# Minibinder design against CyaY

The target is the iron donor protein CyaY from Buchnera aphidicola.

Target sequence: MNILKFHKIVDELMFTIEDKLDNYCSNIDIDYEIQYHTMTITFYNKNKIIINRQESLKQIWLATKQNGYHFKYKKKEWICDKYKDNIWNILTNTFLIETNELIIFQKNI

Starting minibinder sequence: SADVDRLIAKAESLLARRKGLTSAEFKQELIDLKAEVQAAKASPAATENDKDIYSIFINLLEFLIDLVDKGKMDTLDE

Every structure and binding outcome described here is computed rather than measured.

## Helix 3 and the binder's tail

The starting binder is our first template, the best design so far, on which each replacement is made. With F63N in place, predicted binding is far weaker than for the template. Binder F63, on helix 3, rests against target N93 and I97, whereas the variant cannot be reliably placed on CyaY. A small, polar asparagine probably cannot cover I97 as the aromatic ring does.

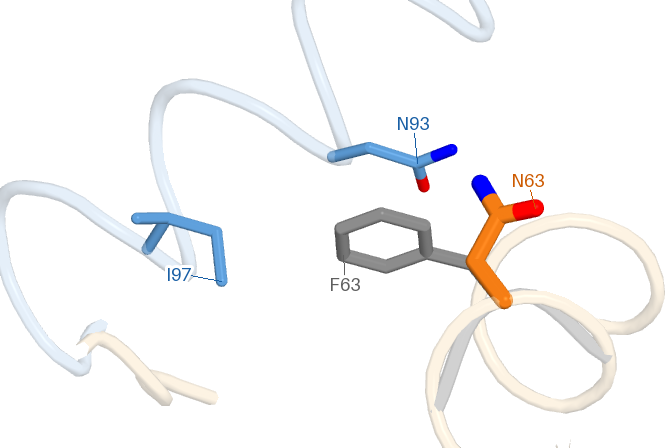
F63N laid onto the template's pose beside target N93 and I97, with the old side chain gray, the new one orange and target residues blue. Only one of the repeated predictions is pictured each time, with dashes for its possible hydrogen bonds; some don't hold up in repeat predictions, and the text doesn't count them.

When I56L is introduced, the modelled complex is much weaker. Binder I56, also on helix 3, sits among target W88, T92, I104 and Q106, and with leucine no convincing binding mode emerges. The two side chains match in size and are both hydrophobic, so the position of the branch seems to matter.

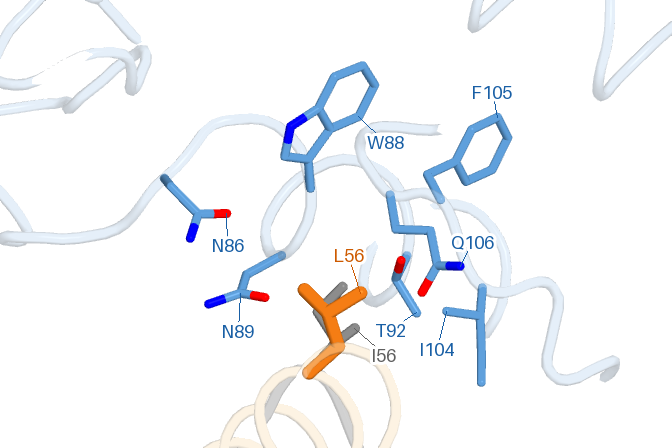
I56L among target residues including W88, T92, I104 and Q106.

For the E78N design, the predicted verdict is a greatly improved binder. Neither residue at this terminal loop position holds a steady contact with the target in this comparison, so contacts do not explain the gain. Removing a negative charge may contribute. E78N is carried forward in the template.

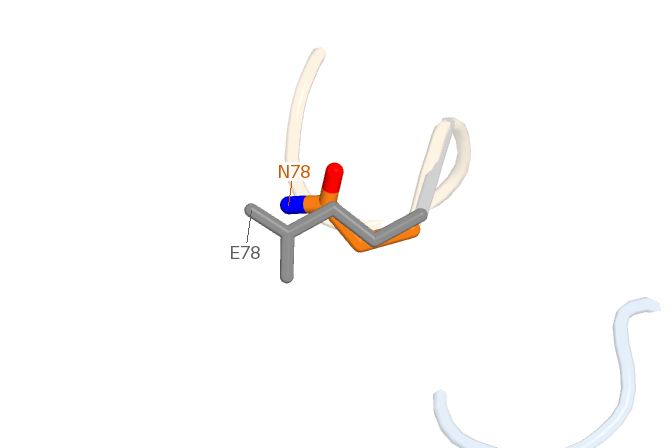
E78N, with no target residue near enough to draw.

## The central face of helix 3

With the new template as the baseline, I56Q sharply lowers predicted affinity. Glutamine still touches target I104 and adds a hydrogen bond to the backbone of target N89, but gives up W88, T92 and Q106. The polar bond apparently cannot repay the lost packing.

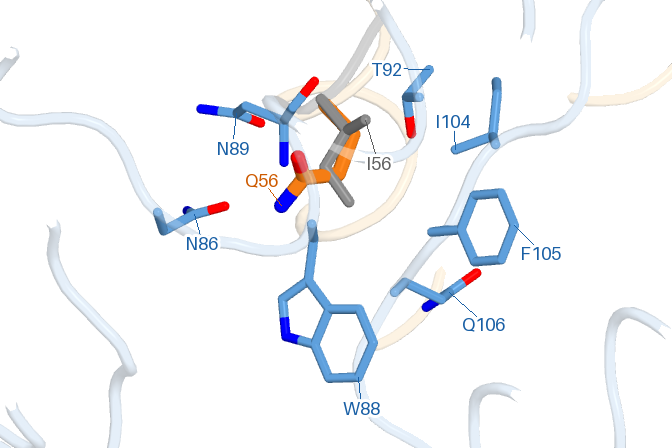
I56Q with target residues including W88, N89, T92, I104 and Q106.

I56W, compared with the template, is predicted to reduce affinity severely. Isoleucine's fit against target W88, T92, I104 and Q106 gives way to an uncertain placement of the binder. Tryptophan offers more nonpolar surface, but is probably too bulky for this space.

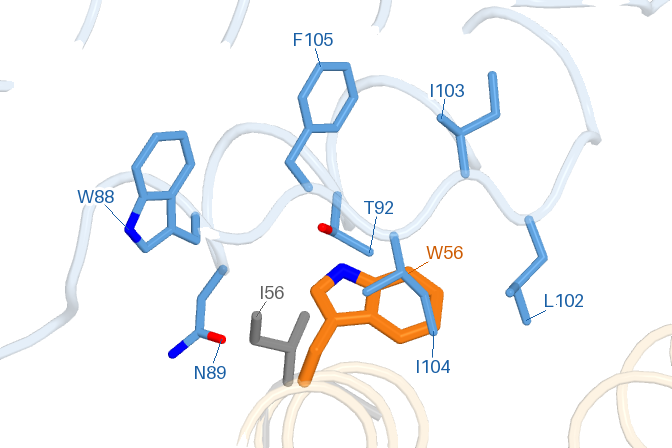
I56W overlaid on the template's pose, near target W88, T92 and I104.

With L64D in place, computed binding is far weaker than for the template. Binder L64 meets target L96 in a simple hydrophobic pairing, and the variant has no dependable docked arrangement. Aspartate would likely have to shed water beside a leucine that offers its charge nothing in return.

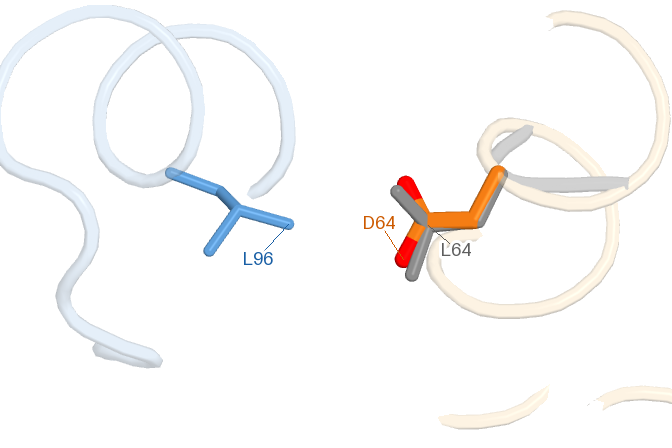
L64D superimposed on the template's pose beside target L96.

When N59M is introduced, the predicted complex is much weaker. In the template, binder N59 lies against target N89 and hydrogen bonds to target N93; with methionine, the binder's position is unresolved. The longer side chain lacks an amide, so both fit and hydrogen bonding may suffer.

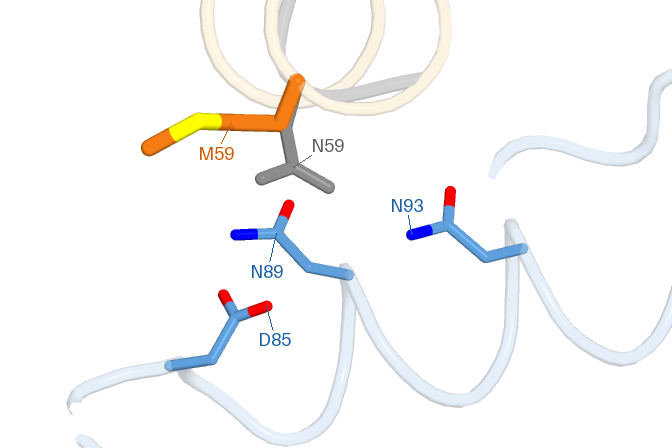
N59M laid onto the template's pose, with target D85, N89 and N93.

The computed verdict on L60Q is a severely impaired binder. Binder L60 nestles among target T92, N93, L96 and L102, and the glutamine design finds no reliable fit. Burying a polar amide against the target's leucines is a plausible cost.

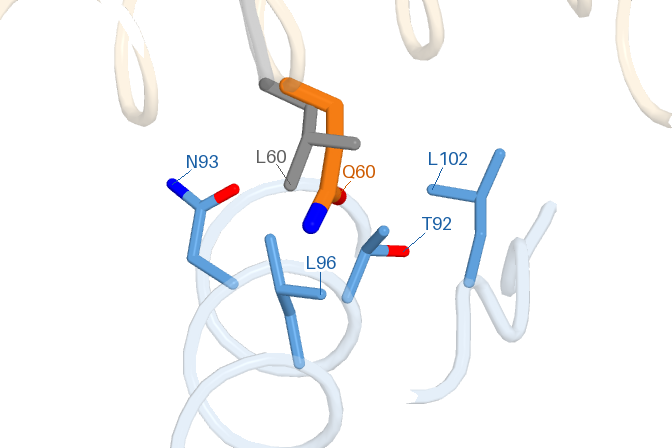
L60Q with target T92, N93, L96 and L102.

## Helices 3 and 4 around target L96

Taking the template as the baseline, T75F lowers predicted affinity. Binder T75, on helix 4, touches target I97, while phenylalanine reaches both I97 and L96. The contacts alone do not account for the decline, though the ring may be awkward to accommodate. Touching more of the target need not improve a design.

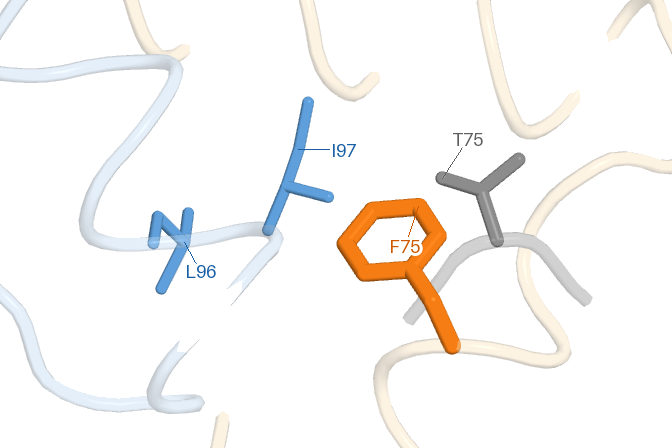
T75F beside target L96 and I97.

L60Y is predicted to reduce affinity greatly relative to the template. Leucine's packing against target T92, N93, L96 and L102 is replaced by no trustworthy arrangement. Tyrosine is larger and carries a hydroxyl; together with L60Q, this suggests a site suited to a medium-sized, nonpolar side chain.

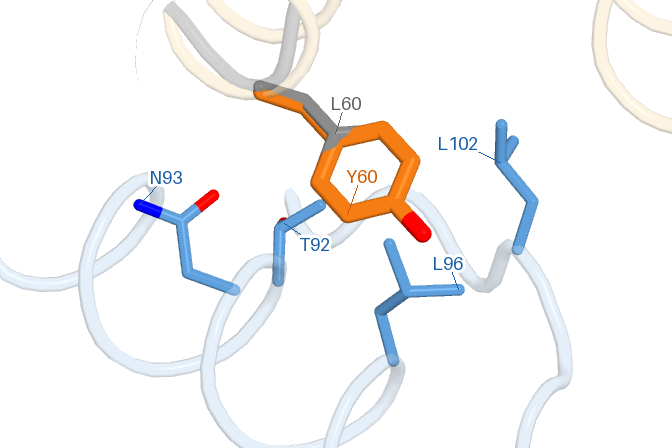
L60Y overlaid on the template's pose among target T92, N93, L96 and L102.

With L76K in place, binding is expected to be far weaker than for the template. Binder L76, on helix 4, leans on target L96 and makes a backbone hydrogen bond with target N100. The lysine design cannot be placed with confidence. Since lysine has the same backbone groups, its charged side chain near L96 is the likelier problem.

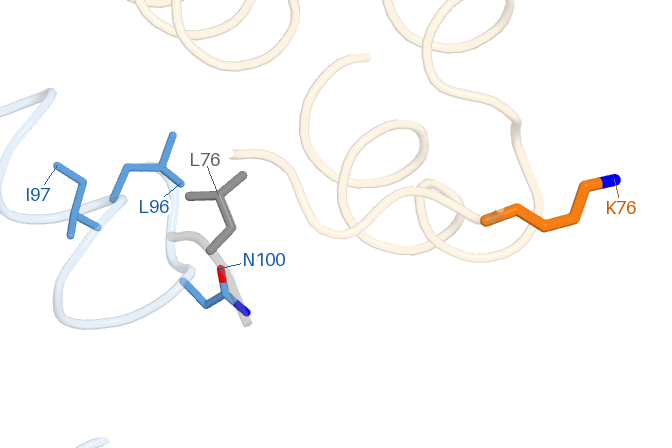
L76K superimposed on the template's pose, with target L96, I97 and N100.

## Helices 1 and 4 at the flanks

When E12N is introduced, the modelled complex is tighter. Binder E12, on helix 1, only grazes target L102, whereas asparagine hydrogen bonds to that residue's backbone. An amide can donate a hydrogen bond as well as accept one, which may suit an exposed backbone better than a carboxylate does.

Other contacts shift too. Binder A11 now touches target L102, and binder L15 gains packing with target L96 and a backbone hydrogen bond with target N100, while binder I8 and F57 lose contact with target I104. The benefit may come from this whole adjustment. E12N joins E78N in the template.

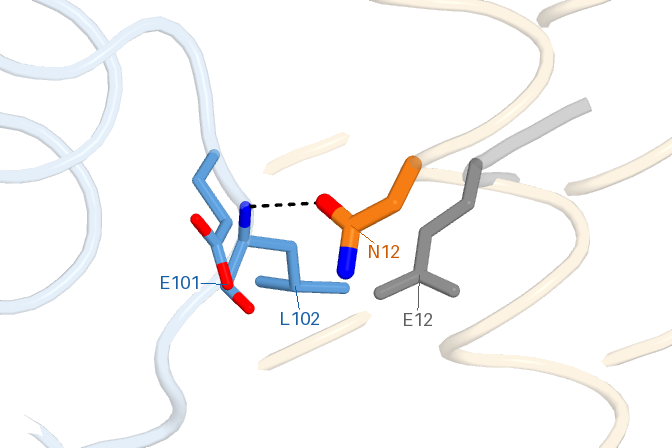
E12N beside target E101 and L102.

For L76Y, the predicted verdict is a roughly equivalent binder. In the current template, binder L76 touches target I97, while tyrosine makes no lasting contact. Binder R18 gains a hydrogen bond to target N100 as binder L15 loses its own, and binder A11 and T75 part from target L102 and I97, respectively. These changes may offset one another, and the template keeps leucine.

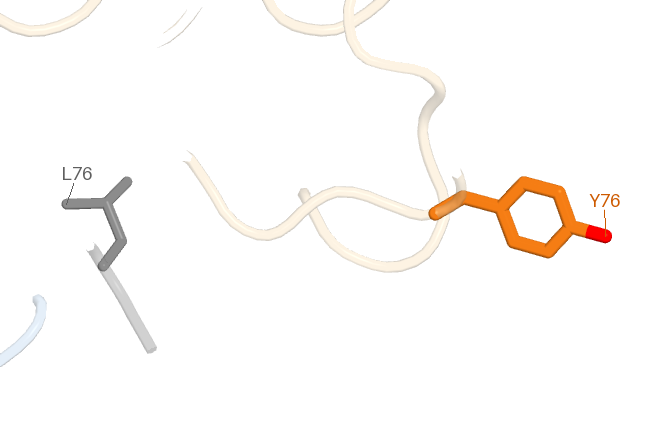
L76Y with the template laid onto the new pose and no target residue close enough to show.

Against the template, K19R keeps predicted affinity near baseline. Neither lysine nor arginine at this helix 1 position engages the target consistently, and the positive charge is conserved, which fits the neutral result. The replacement is not carried forward.

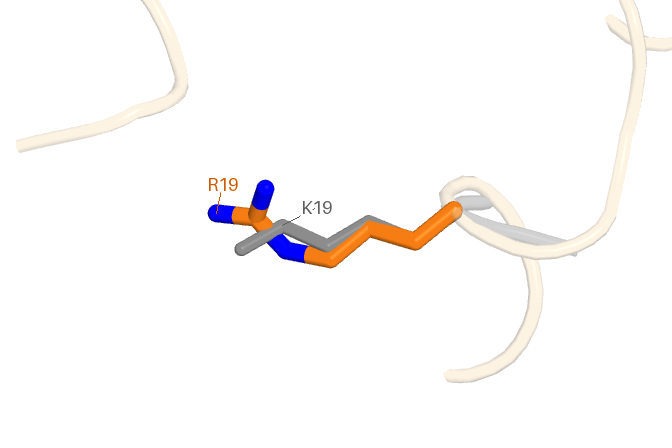
K19R, with no target residue within drawing range.

## Helix 3 near target Q106 and N89

N49Y, compared with the template, is predicted to reduce affinity. Binder N49 hydrogen bonds to target Q106. Tyrosine does so too, adding packing and a backbone hydrogen bond with the same residue. However, binder D52 loses its hydrogen bond to Q106, and binder L15 loses its backbone bond with target N100. The local gains seem to be outweighed by losses elsewhere.

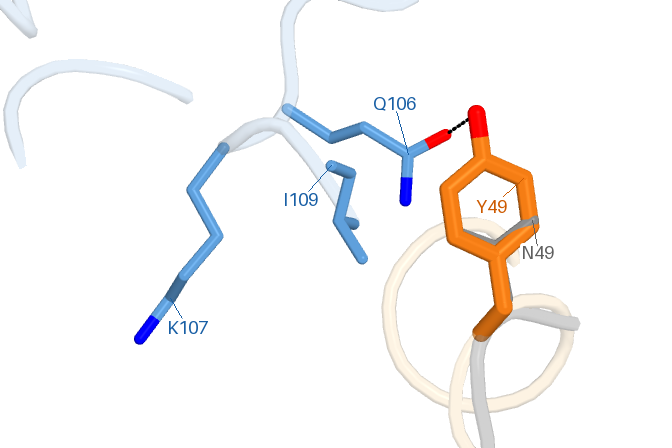
N49Y with target Q106, K107 and I109.

With I56F in place, modelled binding is far weaker than for the template. Binder I56 here contacts target T92, I104 and Q106, while the phenylalanine design has no well-defined binding mode. Leucine, glutamine, tryptophan and phenylalanine all fare poorly, suggesting that this site depends on isoleucine's compact, beta-branched shape as well as its hydrophobicity.

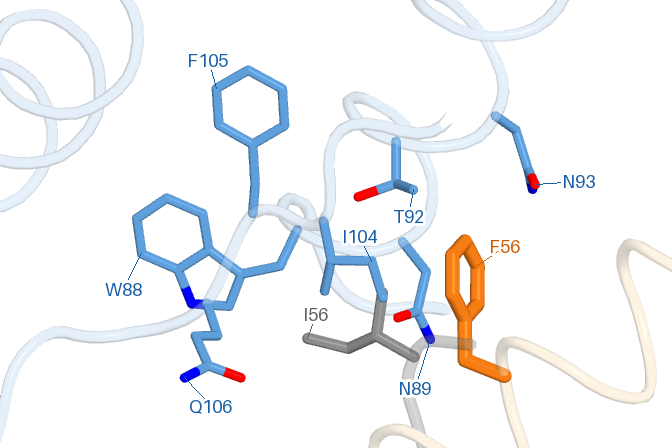
I56F among target residues including W88, T92, I104 and Q106.

When N59Q is introduced, the predicted complex is much weaker. Glutamine preserves both the packing against target N89 and the hydrogen bond to target N93, yet binder A11 loses touch with target L102, and binder L60 with N93. The extra methylene may nudge the partners out of register. Because methionine is also longer than asparagine, length could explain both results at this position.

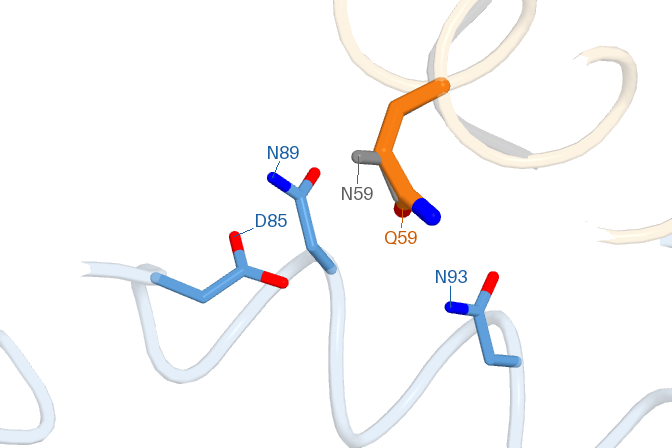
N59Q beside target D85, N89 and N93.

## The interface as a whole

The best design overall carries E12N and E78N, and is predicted to bind far better than the starting binder.

Final sequence: SADVDRLIAKANSLLARRKGLTSAEFKQELIDLKAEVQAAKASPAATENDKDIYSIFINLLEFLIDLVDKGKMDTLDN

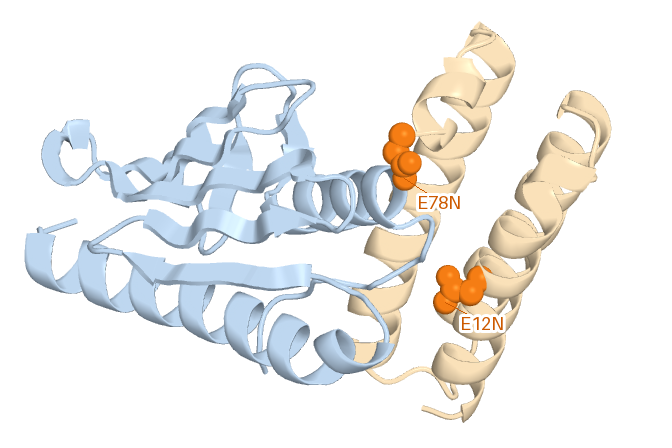
The whole final complex, with the target pale blue, the binder pale orange and side chains that differ from the start as orange spheres.

The predictions favor a closely fitted hydrophobic face on binder helix 3. They prefer isoleucine at 56 against target T92, I104 and Q106, and leucine at 60 against target T92, N93, L96 and L102. Phenylalanine at 63 and leucine at 64 cover target I97 and L96, respectively. Binder I53 and F57 extend this face, although no replacement tests them.

Around that core, the predictions favor short, neutral polar side chains: asparagine at binder position 59 for target N93, at 49 for target Q106, and at 12 for the backbone of target L102. Asparagine is also preferred to glutamate at 78. In the final model it hydrogen bonds to the backbone of target E98, though that bond is not steady when the replacement first appears. Binder position 19 tolerates arginine, and 76 accepts tyrosine but not lysine.

The predictions argue against polar or charged replacements in the hydrophobic core, aromatic rings at binder positions 49, 56, 60 and 75, and longer side chains at 59. Even conservative replacements such as I56L and N59Q carry large predicted costs, so the favored binder matches CyaY in side-chain shape and length as well as in chemistry.